The target was a bacterial addiction module toxin of the HicA family.

Target sequence: MTRLRLVTYRELRKVAESCGFEWKRRQGSHNSFKNPEGRIIVIPDHGAQVIVRPLLRKILRDMGISVDEYHKILEKL

Its binding site spanned helices, adjoining loops and a little strand, offering hydrophobic side chains and exposed backbone among charged groups. The binder was a nanobody, and both chains are numbered sequentially as shown.

Starting nanobody: QLQLVESGGGLVQAGGSMRLSCAASRNIIGYRIGWHRQAPGKQRELVAKITIVSTDYADSVKGRFTISRDNTKNTVYLQMNSLKVEDTAVYYCAARAYASSRLYWGQGTQVTVSS

A model of the two together, with the target as the first chain:
């Protein structure tokens, strides 16, 4: 088991939706999501290419979830 | 703006059971939700919490209380079994969205356990 599991856009979108983020718009590869309190996050869609580790860490921080929560969410997908 | 309304409180004999409901004004996906209680003269305390991946309980209620949710009804429940006089309190529902520090509270529902 790796320290931080890397995923594609498709998987990270499901994590974001589990945290209440809803898709709003796309500009190029960048997909914007908004949670019930108006927080906006952006997730790039590069198909089968995983989201690089530094960007993934930033997006998890912006979702307000820990790495442990993130892994638990992935296990239940 | 999230609104929470508790219901289901009332008078119950010690050893009995009661189910509290917390109805939210909108979709509760994306919220951490908990039940708190405040007995007369005491500070409000967390009783049970439910997230997308876990449930947690205060030691004083473990094995007796169960928190659950129904996302289709935007409702969180607290099933309280084996009630004790010490469980007498006003019970409050509280919610906080992920990535937010804002905490929403309901008005509370009174639970009275008589011997």
């Amino acid at each position: 088991m790796t320290r931080l599991r890397l995923v594609t856009y498709r998987e990270l979108r499901k994590v974001a939706e589990s945290c209440g983020f809803e898709w709003k718009r796309r500009q190029g590869s960048h997909n914007s999501f908004k949670n019930p309190e108006g927080r906006i996050i952006v997730i790039p869609d590069h198909g089968a290419q995983v989201i690089v580790r530094p960007l993934l860490r930033k997006i998890l921080r912006d979702m307000g979830i820990s790495v442990d929560e993130y892994h638990k969410i992935l296990e239940k997908l | 703006q999230l609104q929470l309304v508790e219901s289901g409180g009332g008078l119950v004999q010690a050893g009995g059971s009661m189910r509290l409901s917390c109805a939210a004004s909108r979709n509760i996906i994306g919220y951490r939700i908990g039940w708190h209680r405040q007995a007369p003269g005491k500070q409000r305390e967390l009783v049970a919490k439910i997230t997308i991946v876990s449930t947690d309980y205060a030691d004083s209620v473990k094995g007796r209380f169960t928190i659950s949710r129904d996302n289709t009804k935007n409702t969180v429940y607290l099933q309280m079994n084996s009630l004790k006089v010490e469980d007498t309190a006003v019970y409050y529902c509280a919610a906080r969205a992920y990535a937010s520090s804002r905490l929403y509270w309901g008005q509370g529902t009174q639970v009275t356990v008589s011997s």

At the start, the nanobody's CDR1 set Tyr31 against target Pro36 and Glu37, and Arg32 against target Gly64 and Glu69. In CDR2, Ile52 and Val53 together covered target Ser18, Lys72 and Ile73. In CDR3, Tyr98 lay on target Cys19 and Ile65, Ala99 on target Met63, and Ser100 and Tyr104 on target Glu37.

All structures and binding changes came from a model's predictions for each variant, not from measurements. Each step was made on, and compared with, the working design, meaning the best one so far.

## Step 1: Neighbours in CDR1

I29L+G30V lowered predicted affinity and was dropped. Binder Ile29 had grazed target Glu17, Ser18 and Gly20, whereas leucine kept no steady contact. The new Val30 rested on target Gly20, but binder Tyr31 lost its packing with target Pro36. A branched side chain in place of glycine may have displaced the loop, though neither mutation was isolated.

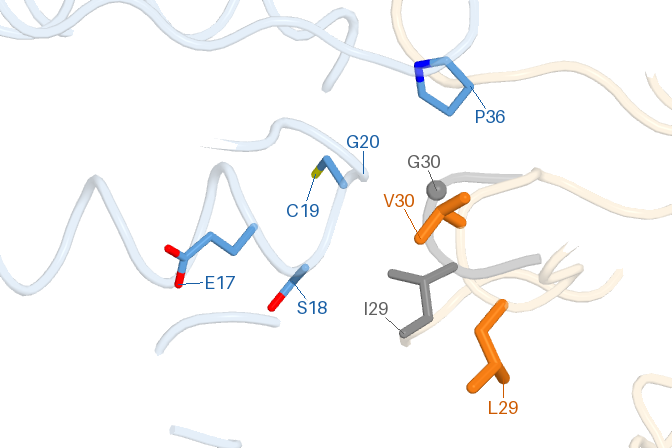
I29L+G30V near target Glu17 to Gly20 and Pro36, with old side chains gray, new ones orange and target residues blue. Dashes in these pictures mark polar contacts in a single prediction; only those that persist from model to model count as bonds in the text.

## Step 2: Histidine in CDR3

With R102H, predicted affinity was much lower, so arginine stayed. Binder Arg102 had only brushed target Glu37, yet the variant could not be placed with confidence. Losing a positive charge near that glutamate may have mattered, but so faint a contact did not explain so large a loss.

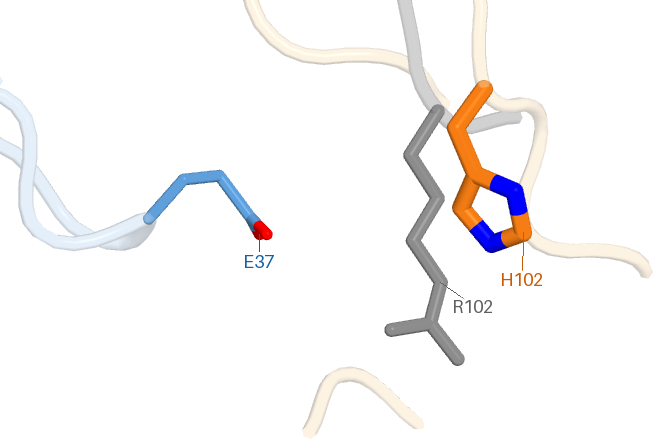
R102H laid onto the earlier design's pose, beside target Glu37.

## Step 3: Leucine at position 30

G30L sharply lowered predicted affinity and was discarded. Binder Gly30 had skimmed target Ser18, Cys19 and Gly20, where a helix gives way to a loop, and with leucine no reliable binding arrangement emerged. Having no side chain, glycine probably allowed a close approach that leucine obstructed.

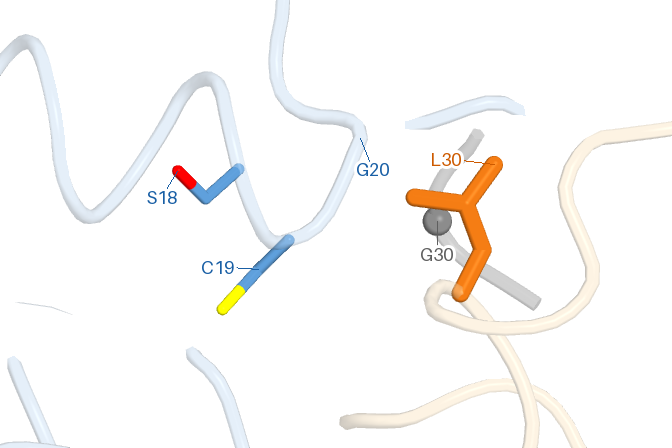
G30L beside target Ser18, Cys19 and Gly20.

## Step 4: Basic residues in CDR3

A97K+S100R gave much lower predicted affinity and was not kept. Binder Ala97 had lightly touched target Glu37 and Ser100 had packed against it, but the variant's placement was uncertain. Although both new charges complemented glutamate, one or both long side chains may have been too large for these positions.

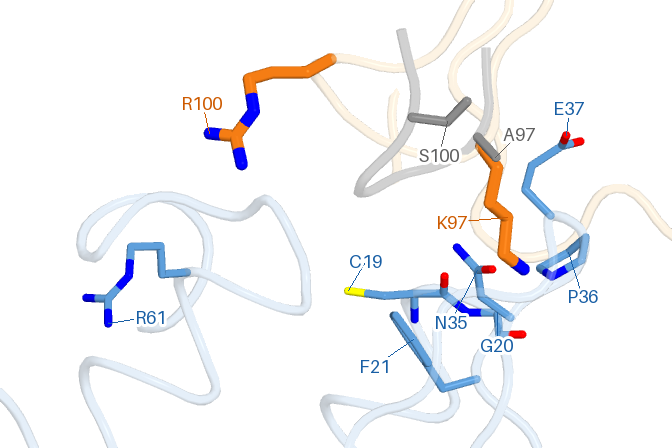
A97K+S100R laid onto the earlier design's pose, near target Asn35, Pro36 and Glu37.

## Step 5: Two CDR1 isoleucines

I29K+I33V raised predicted affinity, and both mutations entered the working design. Binder Lys29 packed against target Ser18, which isoleucine had only grazed, and binder Ala97 settled onto target Glu37. Binder position 33 had no steady contact before or after. Lysine can pack with its hydrocarbon stem while leaving its charge in water, which may have suited this polar patch, but the gain belonged to the pair.

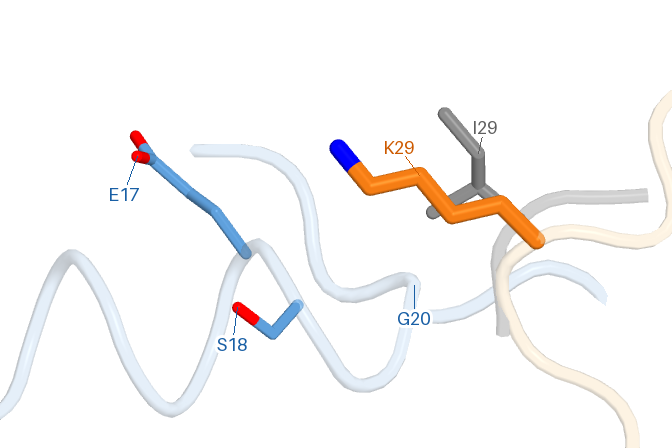
I29K beside target Glu17, Ser18 and Gly20.

## Step 6: Valine at position 103

L103V left predicted affinity about the same and was not adopted. Neither side chain at this CDR3 position steadily touched the target, which probably explained the tolerance. Binder Ala97 lost its packing against target Glu37 at no evident cost.

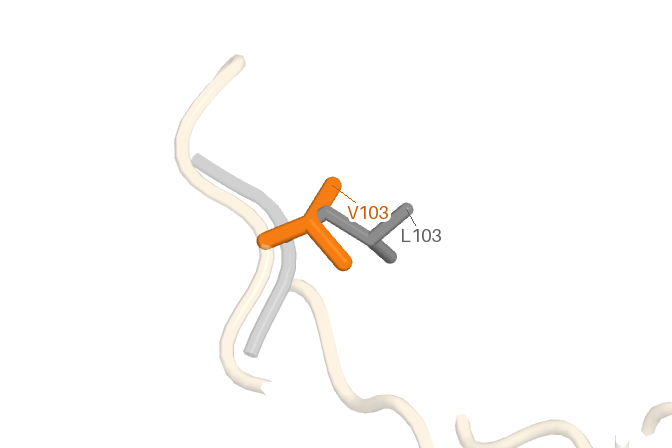
L103V, with no target residue close enough to be drawn.

## Step 7: Positions 53 and 98

Predicted affinity for V53T+Y98R was much lower, and the pair was dropped. In CDR2, Thr53 kept contact with target Lys72 but exchanged Ile73 for Glu69. In CDR3, Tyr98 had covered target Cys19 and Ile65 while its backbone hydrogen-bonded to Asn35; arginine instead formed a salt bridge with target Glu69.

Binder Arg32 also lost its hydrogen bond to the target's Gly64 backbone, and binder Ala99 its packing and backbone bond with target Met63. A salt bridge was probably a poor trade for an aromatic ring on a hydrophobic patch, though threonine may have contributed.

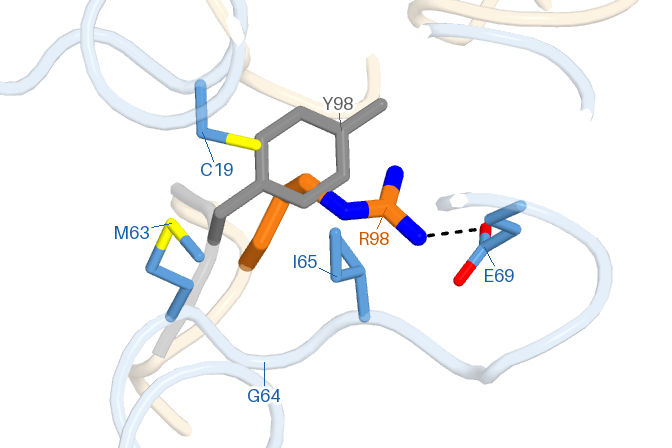
Y98R among target Cys19, Met63, Gly64, Ile65 and Glu69.

## Step 8: An aromatic ring in CDR2

V53Y lowered predicted affinity, so valine remained. Binder Val53 had rested on target Lys72 and Ile73, whereas tyrosine lay farther along the helix, on Ile73 and Lys76. Its binder neighbour Ile52 lost its packing with target Ile73, suggesting that the larger ring disturbed how CDR2 sat on the helix.

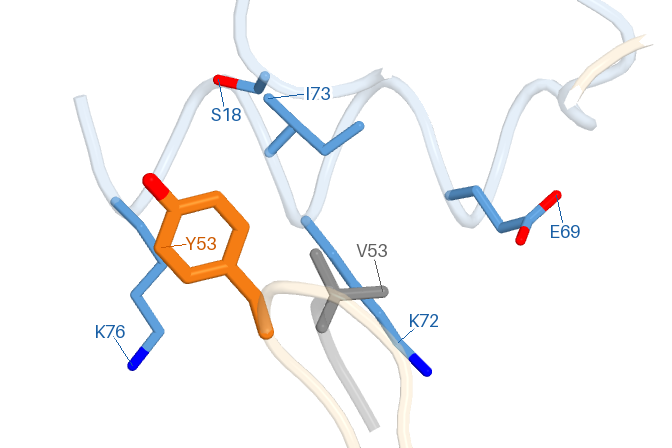
V53Y near target Lys72, Ile73 and Lys76.

## Step 9: Positions 26 and 30

R26M+G30S made little difference to predicted affinity and was not carried forward. In the working design, CDR1's Arg26 formed a salt bridge with target Glu37; methionine merely brushed target Pro36. Binder Ser30 packed against target Cys19, which glycine had only skimmed. The two changes may each have been tolerated, or may have offset one another.

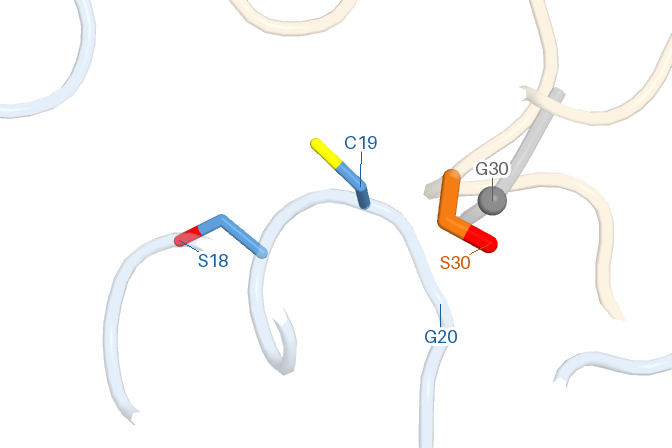
G30S beside target Ser18, Cys19 and Gly20.

## Step 10: Valine at position 52

I52V gave higher predicted affinity and joined the working design. Like isoleucine, valine at this CDR2 position packed against target Ser18 and Ile73, while elsewhere binder Ala97 eased off target Glu37. The contacts did not explain the gain, although a branched side chain one carbon smaller may have fitted more easily.

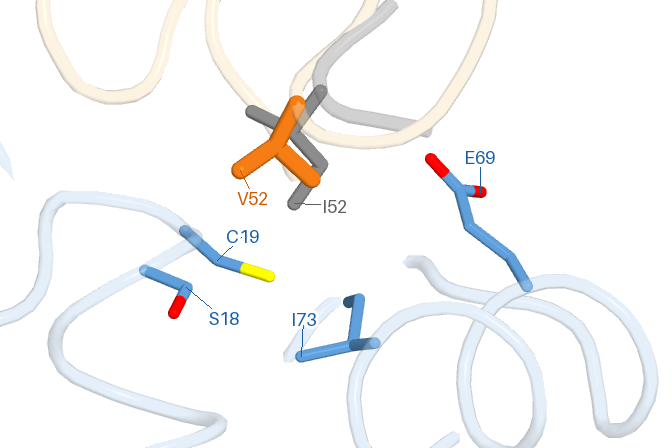
I52V among target Ser18, Cys19, Glu69 and Ile73.

## Step 11: Lysine at position 32

After R32K, predicted affinity was essentially unchanged, and arginine was retained. CDR1's Arg32 had formed a salt bridge with target Glu69 and a hydrogen bond to the Gly64 backbone. Lysine preserved the charge but held neither contact. These bonds may have added little net stability, as often happens where polar groups must give up water to pair.

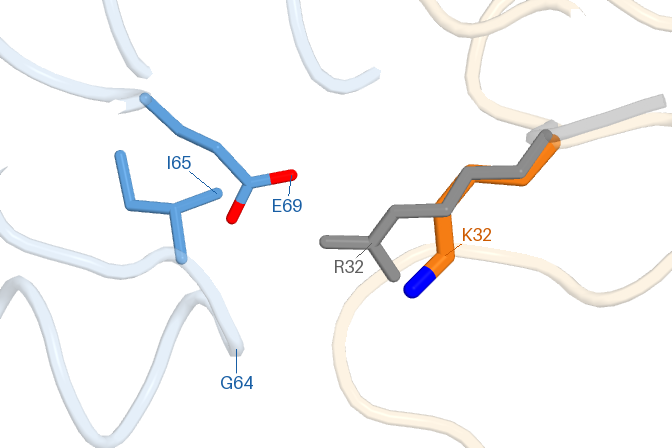
R32K near target Gly64, Ile65 and Glu69.

## Step 12: Glutamate in CDR3

A97E led to much lower predicted affinity and was discarded. Where alanine had only grazed target Asn35 and Glu37, glutamate hydrogen-bonded to the first and packed against the second. Binder Lys29 and Tyr31 gained contacts too. However, binder Tyr98 lost its hold on target Cys19, Ile65 and Asn35. The larger side chain, set beside a like charge, probably unseated the tyrosine, and the added contacts did not compensate.

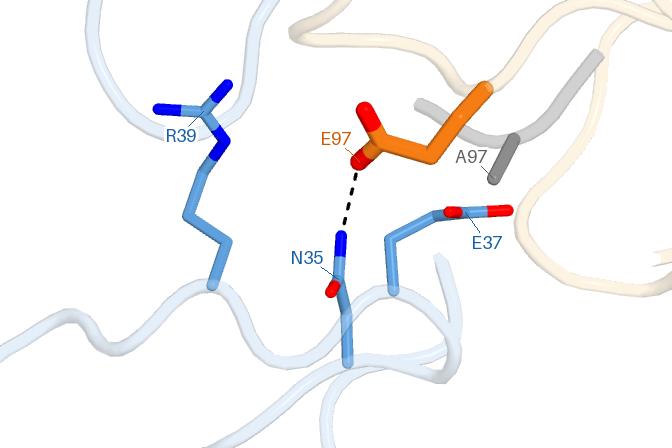
A97E beside target Asn35, Glu37 and Arg39.

## Step 13: Arginine at position 29

K29R kept predicted affinity roughly level, so lysine stayed. By now binder Lys29 made only glancing contacts with target Glu17, Ser18, Gly20 and Pro36, and arginine just brushed Gly20. Binder Arg26 gained a hydrogen bond to the target's Pro36 backbone. Either long, basic side chain seemed acceptable at this edge of the interface.

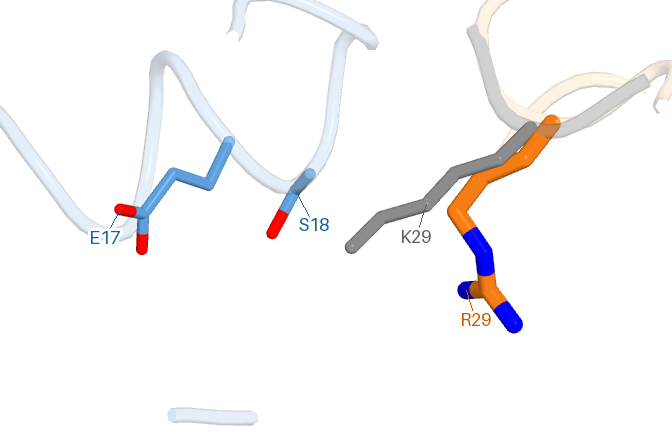
K29R near target Glu17 and Ser18.

## Step 14: Positions 52 and 98

V52I+Y98Q lowered predicted affinity greatly and was dropped. Binder Ile52 lay against target Cys19 and Ile73, rather than Ser18 and Ile73. Binder Gln98 hydrogen-bonded to the target's Gly64 backbone but lacked tyrosine's packing on Cys19 and Ile65 and its bonds to Asn35 and Glu69. The backbone bond between binder Ala99 and target Met63 also disappeared. As in step 7, loss of the ring was a likely cause, but this pair also undid the favorable I52V.

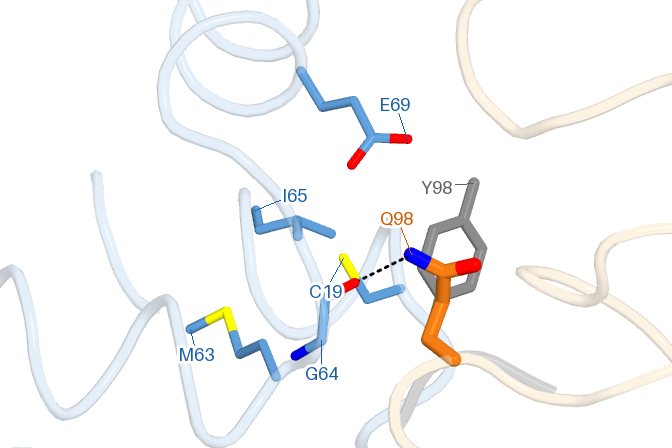
Y98Q among target Cys19, Met63, Gly64, Ile65 and Glu69.

## Step 15: Asparagine at position 30

With G30N, predicted affinity was lower, and glycine remained. Asparagine replaced glycine's faint contacts with a hydrogen bond to the target's Ser18 backbone and packing against Cys19 and Gly20. Binder Val52, however, lost its packing with target Ser18. Taken with the valine, leucine and serine variants, this suggested room for only a very small residue.

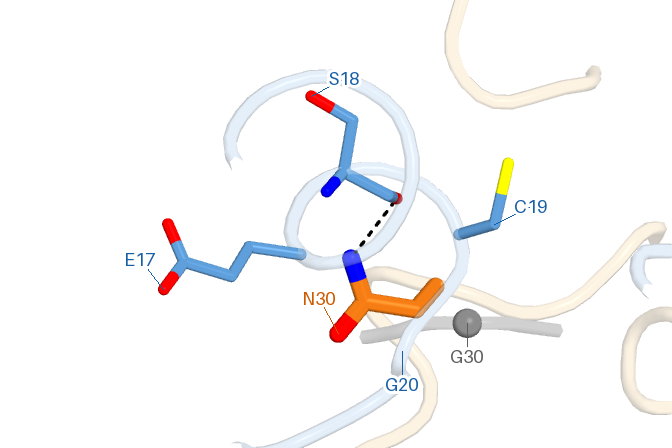
G30N beside target Glu17, Ser18, Cys19 and Gly20.

## Step 16: Glycine in CDR3

A99G raised predicted affinity and was kept. Binder Gly99 gave up alanine's packing against target Met63, but preserved their backbone-to-backbone hydrogen bond and added one from its backbone to target Arg39. Binder Ser100 gained a hydrogen bond to target Asn35, while binder Val52 lost its packing with target Ser18. Glycine's conformational freedom may have let CDR3 align its polar groups better.

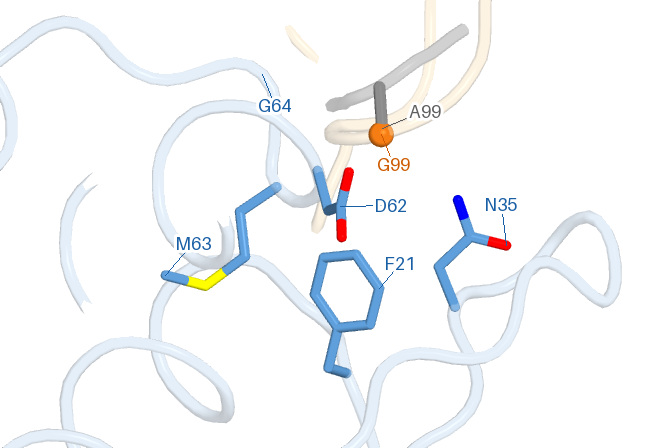
A99G near target Phe21, Asn35, Asp62, Met63 and Gly64.

## Step 17: Isoleucine at position 29

K29I produced much lower predicted affinity and was rejected. Binder Lys29 had lightly touched target Glu17 and Ser18, whereas isoleucine packed against target Ile73, Lys76 and Leu77, with the nanobody in a different pose. A hydrophobic residue here may have encouraged a competing arrangement. The starting design had held its pose with Ile29, so the effect probably depended on the other mutations present.

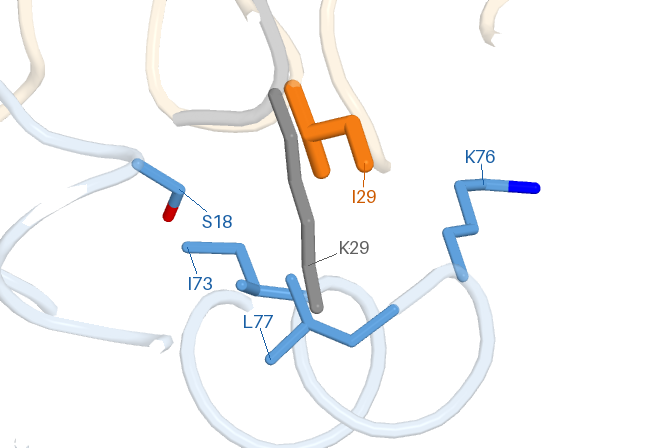
K29I with the old binder laid onto the new pose, near target Ser18, Ile73, Lys76 and Leu77.

## The resulting design

The best design was that of step 16, carrying I29K+I33V+I52V+A99G. Its predicted affinity was much higher than the starting nanobody's, and its interface was modelled with confidence.

Final nanobody: QLQLVESGGGLVQAGGSMRLSCAASRNIKGYRVGWHRQAPGKQRELVAKITVVSTDYADSVKGRFTISRDNTKNTVYLQMNSLKVEDTAVYYCAARAYGSSRLYWGQGTQVTVSS

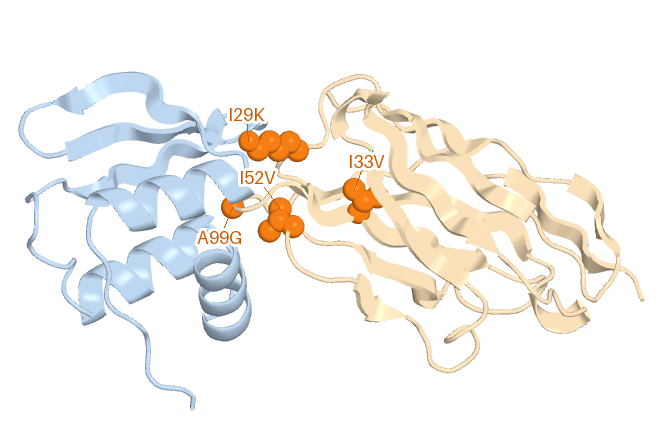
The whole final complex, with the target pale blue, the binder pale orange and side chains that differ from the start as orange spheres.

## What the target wanted from a binder

The predictions favored an interface built around binder Tyr98, with its ring on target Cys19 and Ile65 and hydrogen bonds to Asn35 and Glu69, although this tyrosine was never mutated alone. Around it they favored small residues: Ala97, Gly99 bonding through its backbone to target Met63 and Arg39, and Ser100 bonding to target Asn35. Binder Arg26, Tyr31, Ser100 and Tyr104 surrounded target Glu37, and arginine was preferred to histidine at binder position 102.

In CDR2, compact valines at 52 and 53 suited the helical surface around target Ile73. In CDR1, the predictions favored lysine or arginine at 29 and glycine, or perhaps serine, at 30, and accepted either basic residue at 32. They disfavored bulk at binder positions 30 and 53, long charged side chains at 97, a return to isoleucine at 29, and new polar contacts gained at the expense of binder Tyr98's packing.